The target, a bacterial TNase-like domain-containing protein: MYEYKAKVMRWIDGDTLLVEVDLGFYVKKEEKVRLARINAPELTADVPYQLRLAKSARAKAKKFCPEGSLVALQTQKERRDRYARYLAEVIHEGKNLSDYLLEIGAAKPWK

The starting minibinder, 74 residues long: HNEPLSKEFLIVLDEFIEYALNYEEDKYNIKLSKKERKKRRKKLRKFVLKQYEFERKAGGSQESFIKFLKEIRQ

Folding the sequences together gives this model.
Amino acid sequence: MYEYKAKVMRWIDGDTLLVEVDLGFYVKKEEKVRLARINAPELTADVPYQLRLAKSARAKAKKFCPEGSLVALQTQKERRDRYARYLAEVIHEGKNLSDYLLEIGAAKPWK
Amino acid sequence: HNEPLSKEFLIVLDEFIEYALNYEEDKYNIKLSKKERKKRRKKLRKFVLKQYEFERKAGGSQESFIKFLKEIRQ
């Protein structure tokens, strides 16, 4: 398992965010991160009320972990999904974001 | 009664659809071709209008939906 320091740059939706990863030696890189183990509503899914649920999930994630927050990213190797997003656990002030979003009902379990 | 969609509603709708297309490209690290984007735009517009019609039947208004679409983009 690898751990990186990062800064939250932008919440895309409730399970996807853009971060700036600190690679050490004054090297930083923007990366797209997908939260491990959860699935949040998408803004563009064609189901009833999904648009409002997606807005709510993103707002709750952003409220808990605002843009500019310093976080720890925990991932296995440089694992990326089929969309080249880092699959990671994100730790903010000692709290795992995936666990938090599950706990408050903003996301559902996902493998 | 189905009232005609206002000019403001149509502008806000089109702006939201472009935001939604950019969201999909951003979320999935993809770039849609011009043809793919045109096809997806039509589908997303249909989806958003279906949501509006659902909310209108539940008592919503054009103004409340305009506000909602703007808030998502914030």

The site spanned target strand residues Arg10, Ile12, Asp13 and Lys32, a loop from Glu42 to Tyr49, a helix bearing Leu51, Arg52, Lys55 and Arg58, and a loop from Tyr83 to Arg85. The binder met it with three helices. All structures and effects on binding were computed, and none was tested experimentally. Each round modified the parent sequence, the best design up to that point.

## Round 1: Position 72

Replacing isoleucine 72 with proline in the binder's third helix was predicted to impair binding. Ile72 had rested against target Leu43, Leu51 and Lys55, with a backbone hydrogen bond to target Arg58. Proline, which suits helices poorly, held no lasting contact.

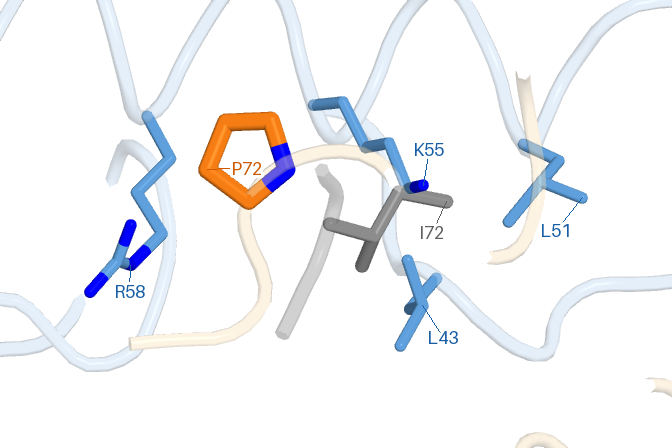
Isoleucine 72 (gray) to proline (orange), with target Leu43, Leu51, Lys55 and Arg58 (blue). Each close-up shows one of several predicted models, with close polar atoms joined by dashes; a bond that most other predictions lack is treated as absent in the text.

## Round 2: Positions 26 and 47

Aspartate 26 to tryptophan, with phenylalanine 47 to leucine, was predicted to be tolerated without benefit, so the parent sequence stayed. In the first helix, Trp26 traded salt bridges to target Arg10 and Lys32 for packing against target Arg10, Ile12 and Leu18. In the second, Leu47 preserved the contact with target Asp46.

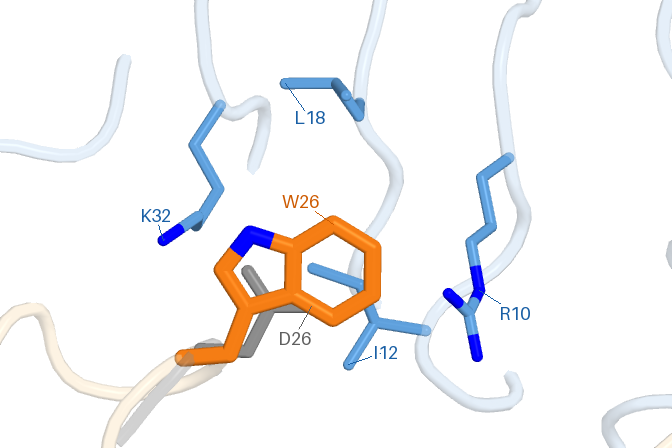
Aspartate 26 to tryptophan, with target Arg10, Ile12, Leu18 and Lys32.

## Round 3: Position 26

Alone, aspartate 26 to tryptophan was inferior by the score. Both salt bridges disappeared again, and the ring lay only against target Ile12. Losing charge pairing probably carried a cost, which binder Leu47 appeared to have offset in round 2.

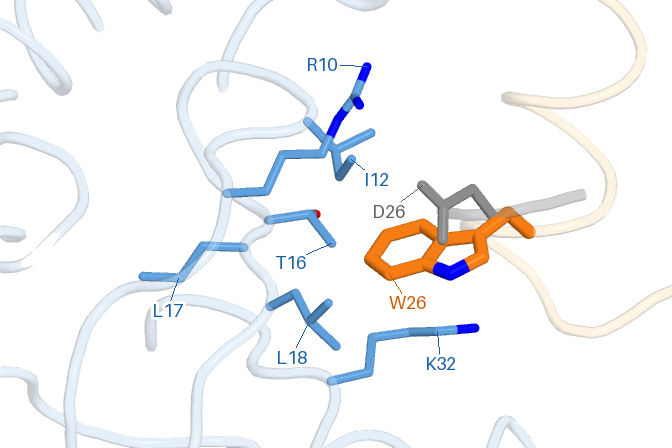
Aspartate 26 to tryptophan, among target residues including Arg10, Ile12 and Lys32.

## Round 4: Position 17

Isoleucine 17 to valine, in the first helix, was predicted to improve binding and entered the parent sequence. Neither residue made steady contact with the target. Binder Glu55 gained packing against target Arg52, but the contacts offered no direct explanation.

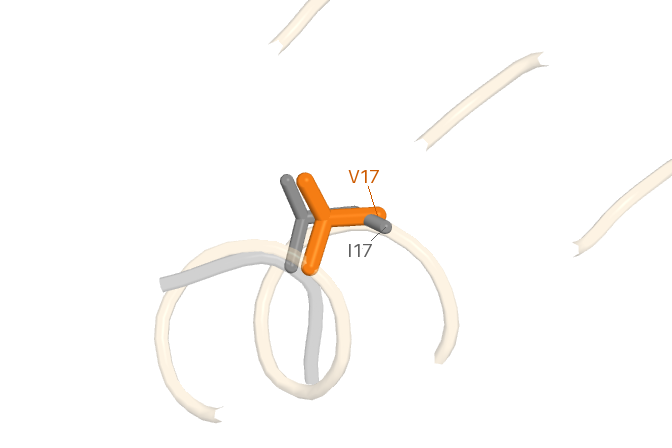
Isoleucine 17 to valine, with no target residue near enough to draw.

## Round 5: Positions 23 and 27

Together, tyrosine 23 to lysine and lysine 27 to histidine were predicted to be severely damaging. From the first helix, Tyr23 had nestled among target Ile12, Asp13, Leu43 and Thr44, hydrogen bonding to Asp13 and the Leu43 backbone. Binder Lys27 had paired with target Asp13 and Asp15, a role that a mostly neutral histidine would fill poorly. The variant could not be placed reliably, leaving its contacts unknown.

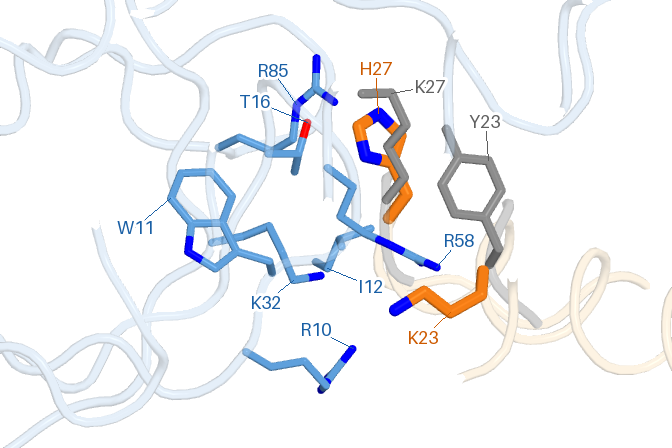
Tyrosine 23 to lysine and lysine 27 to histidine, overlaid on the parent's pose near target Arg10, Ile12, Thr16 and Arg85.

## Round 6: Positions 30 and 54

Isoleucine 30 to lysine, with phenylalanine 54 to tyrosine, was superior by the score, and both were carried forward. Loop position 30 had no stable target contact before or after. In the second helix, Tyr54 kept a ring against target Pro48 and Tyr49 and added a hydrogen bond from its own backbone to the latter. Binder Phe47 also reached target Thr44, Ala45 and Leu51. A closer fit along the target loop may have helped, though neither replacement was tested alone.

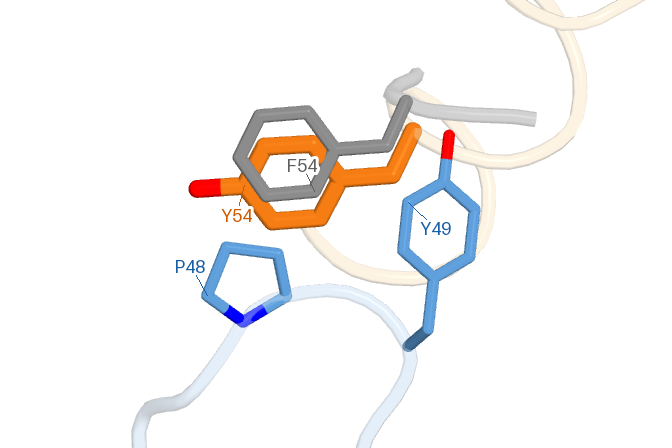
Phenylalanine 54 to tyrosine, with target Pro48 and Tyr49.

## Round 7: Positions 28 and 54

Combining tyrosine 28 to arginine with tyrosine 54 to tryptophan was predicted to impair binding greatly. At the end of the first helix, Arg28 turned a hydrogen bond with target Glu42 into a salt bridge but lost packing against that residue and target Arg85, whose like charge may have repelled it. Binder Trp54 retained its packing but lost the backbone bond to target Tyr49. Either replacement could have been responsible.

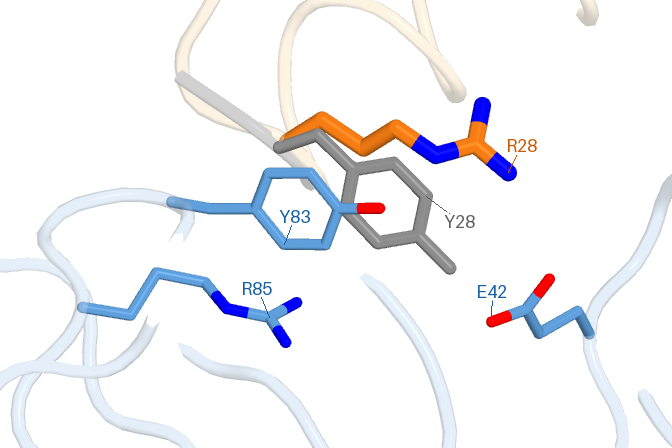
Tyrosine 28 to arginine, with target Glu42, Tyr83 and Arg85.

## Round 8: Position 68

Phenylalanine 68 to tyrosine, in the third helix, was far inferior by the score. The ring left target Leu51, Arg52 and Lys55 for target Pro48, forming hydrogen bonds to the backbone there and at Tyr49. Binder Phe47 also lost target Thr44 and Leu51. Satisfying the added hydroxyl apparently cost more valuable nonpolar packing.

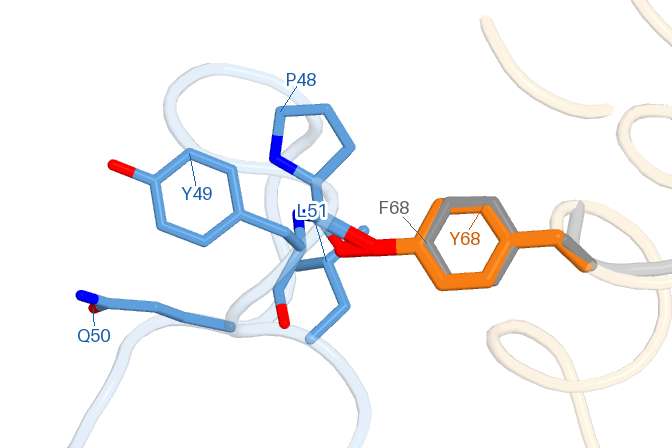
Phenylalanine 68 to tyrosine, with the parent overlaid on the new pose beside target Pro48, Tyr49, Gln50 and Leu51.

## Round 9: Positions 28 and 65

Tyrosine 28 to lysine and phenylalanine 65 to lysine were jointly predicted to be very damaging. Binder Lys28 kept target Tyr83 but gave up target Glu42 and Arg85. In the third helix, where Phe65 had only grazed target Leu51, Lys65 formed a salt bridge with target Asp46. The binder shifted, losing hydrogen bonds to target Thr44 and Arg58, and the new charge pair evidently did not compensate.

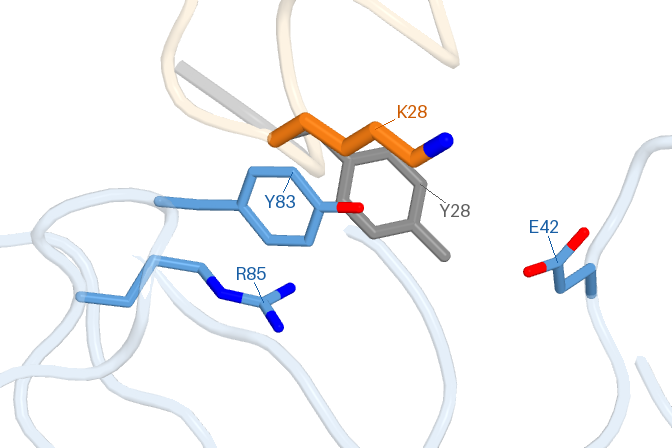
Tyrosine 28 to lysine, with target Glu42, Tyr83 and Arg85.

## Round 10: Position 55

The second-helix replacement of glutamate 55 to leucine was predicted to impair binding. Glutamate had leaned on target Tyr49 and formed a salt bridge with target Arg52. Leucine kept neither contact, suggesting that the negative charge mattered here.

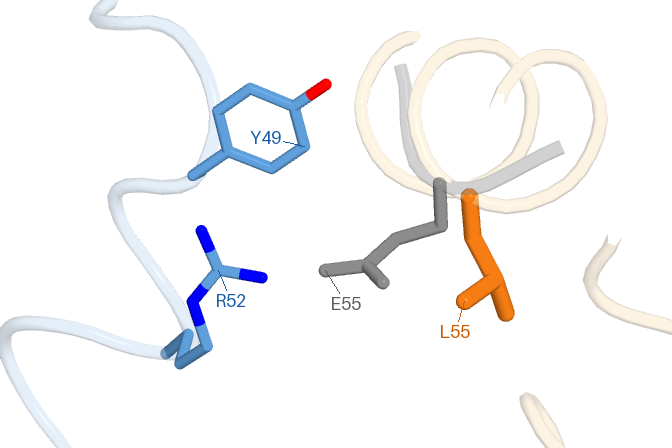
Glutamate 55 to leucine, with target Tyr49 and Arg52.

## Round 11: Positions 26 and 44

Aspartate 26 to glutamate, with leucine 44 to histidine, proved markedly inferior by the score. The longer acid kept the salt bridge to target Arg10 but lost the one to target Lys32. In the second helix, His44 touched target Thr44 as leucine had, yet binder Glu24 lost its hydrogen bond to that threonine and binder Phe47 its packing there. Either disturbance may have contributed.

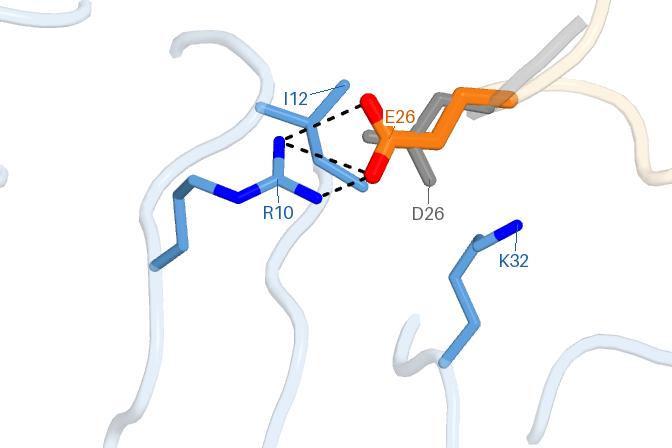
Aspartate 26 to glutamate, with target Arg10, Ile12 and Lys32.

## Round 12: Position 19

Tyrosine 19 to phenylalanine, in the first helix, was predicted to be damaging. Removing the hydroxyl removed its hydrogen bond to target Arg58. The ring settled against target Leu43, while binder Phe47 lost target Thr44, Ala45 and Leu51. The polar link may have helped seat the wider interface.

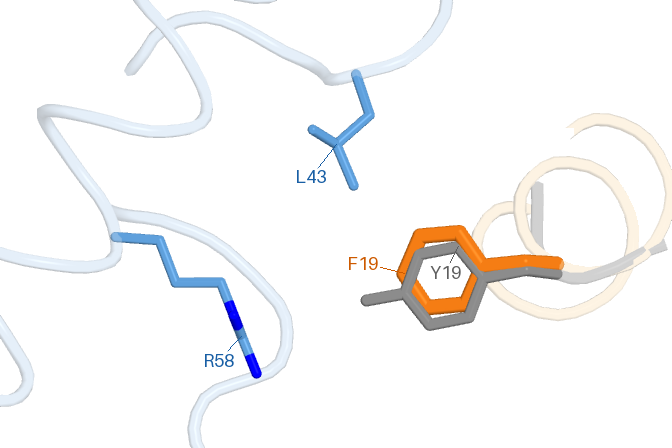
Tyrosine 19 to phenylalanine, with target Leu43 and Arg58.

## Round 13: Position 47

Changing phenylalanine 47 to lysine was predicted to impair binding. The ring had covered target Leu43 through Asp46, as well as Leu51. Lysine gained a salt bridge to target Asp46 and a hydrogen bond to the target Thr44 backbone, but packed only against the aspartate. Broad nonpolar coverage seemed to be worth more.

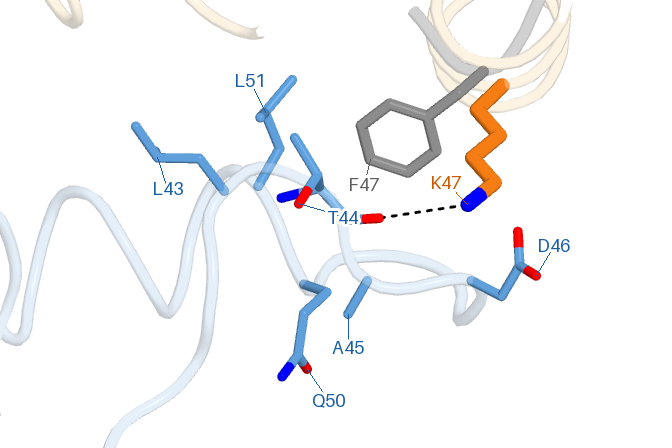
Phenylalanine 47 to lysine, with target Leu43 through Asp46, Gln50 and Leu51.

## Round 14: Positions 11 and 20

Isoleucine 11 to lysine and alanine 20 to leucine, both in the first helix, were together predicted to be advantageous and joined the parent sequence. Position 11 had no persistent target contact in either form. Where binder Ala20 had merely brushed target Thr44, leucine lay against both it and target Leu43. Filling that space was a plausible cause, although binder Lys11 could have contributed.

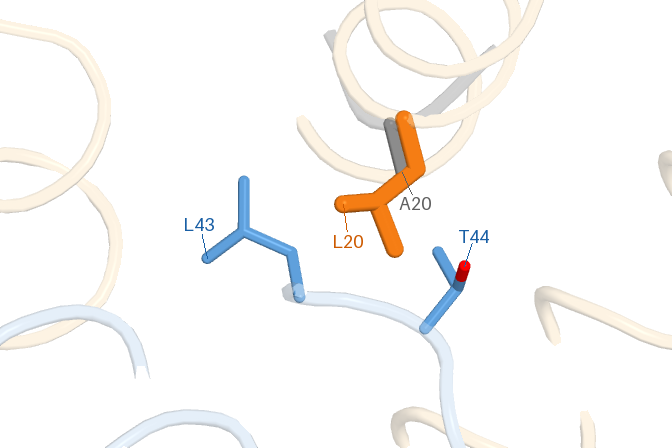
Alanine 20 to leucine, with target Leu43 and Thr44.

## Round 15: Positions 23 and 58

Tyrosine 23 to glutamate, with alanine 58 to asparagine, was predicted to impair binding sharply. Binder Glu23 found a salt bridge with target Arg10 but surrendered all the tyrosine's packing and hydrogen bonds, and an acid was probably a poor neighbor for target Asp13. In the second helix, Asn58 lost alanine's faint contact with target Tyr49. Position 23 was the likelier cause, but it was not isolated.

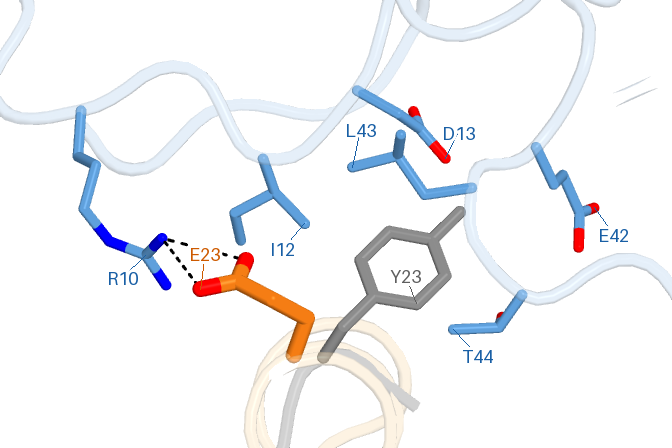
Tyrosine 23 to glutamate, with target Arg10, Ile12, Asp13 and Glu42 through Thr44.

## Round 16: Positions 20 and 24

Leucine 20 to tyrosine, paired with glutamate 24 to aspartate, was much inferior by the score. Binder Tyr20 still met target Leu43 and Thr44, but binder Asp24 lost glutamate's hydrogen bond and packing with that threonine. Binder Tyr23 and Leu44 lost touch with it too. The larger ring may have crowded the site, or the shorter acid may have lacked reach.

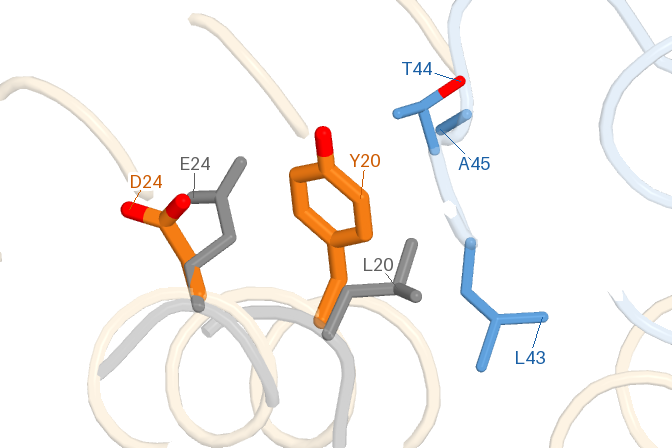
Leucine 20 to tyrosine and glutamate 24 to aspartate, with target Leu43, Thr44 and Ala45.

## The resulting design

The best design overall came from round 14: HNEPLSKEFLKVLDEFVEYLLNYEEDKYNKKLSKKERKKRRKKLRKFVLKQYEYERKAGGSQESFIKFLKEIRQ

It carried isoleucine 11 to lysine, isoleucine 17 to valine, alanine 20 to leucine, isoleucine 30 to lysine and phenylalanine 54 to tyrosine. It was far superior to the start by the score, and its interface was modeled with confidence.

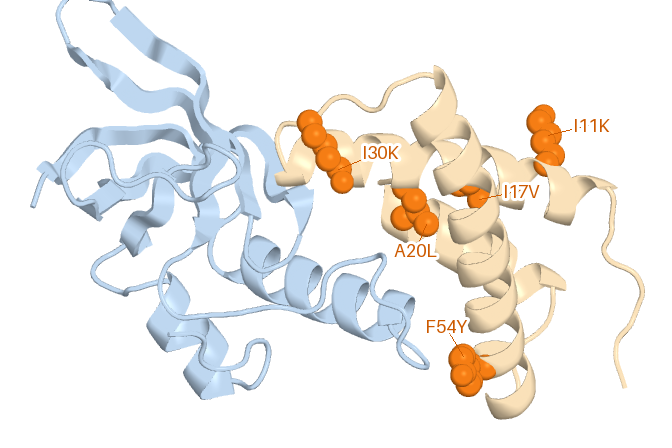
The final complex, with the target pale blue, the binder pale orange and side chains that differ from the start as orange spheres.

The predictions favored nonpolar bulk against target Leu43, Thr44 and Leu51, supplied by binder Leu20, Phe47 and Phe68, with binder Ile72 against target Lys55. They favored tyrosines that combined packing with hydrogen bonding at binder positions 19, 23, 28 and 54. Preferred charges complemented the site: binder Asp26 for target Arg10 and Lys32, binder Lys27 for target Asp13 and Asp15, and binder Glu55 for target Arg52. Binder Glu24 and Leu44 completed the contacts around target Thr44. The evidence for positions 20, 23, 24, 27, 28, 44 and 54 came only from paired replacements.

The same predictions argued against proline at binder position 72, adding a hydroxyl at 68 or removing one at 19, and exchanging the acids at 26 or 55 for nonpolar side chains. They consistently disfavored variants that traded an interface aromatic ring for a charged side chain, even when a new salt bridge formed.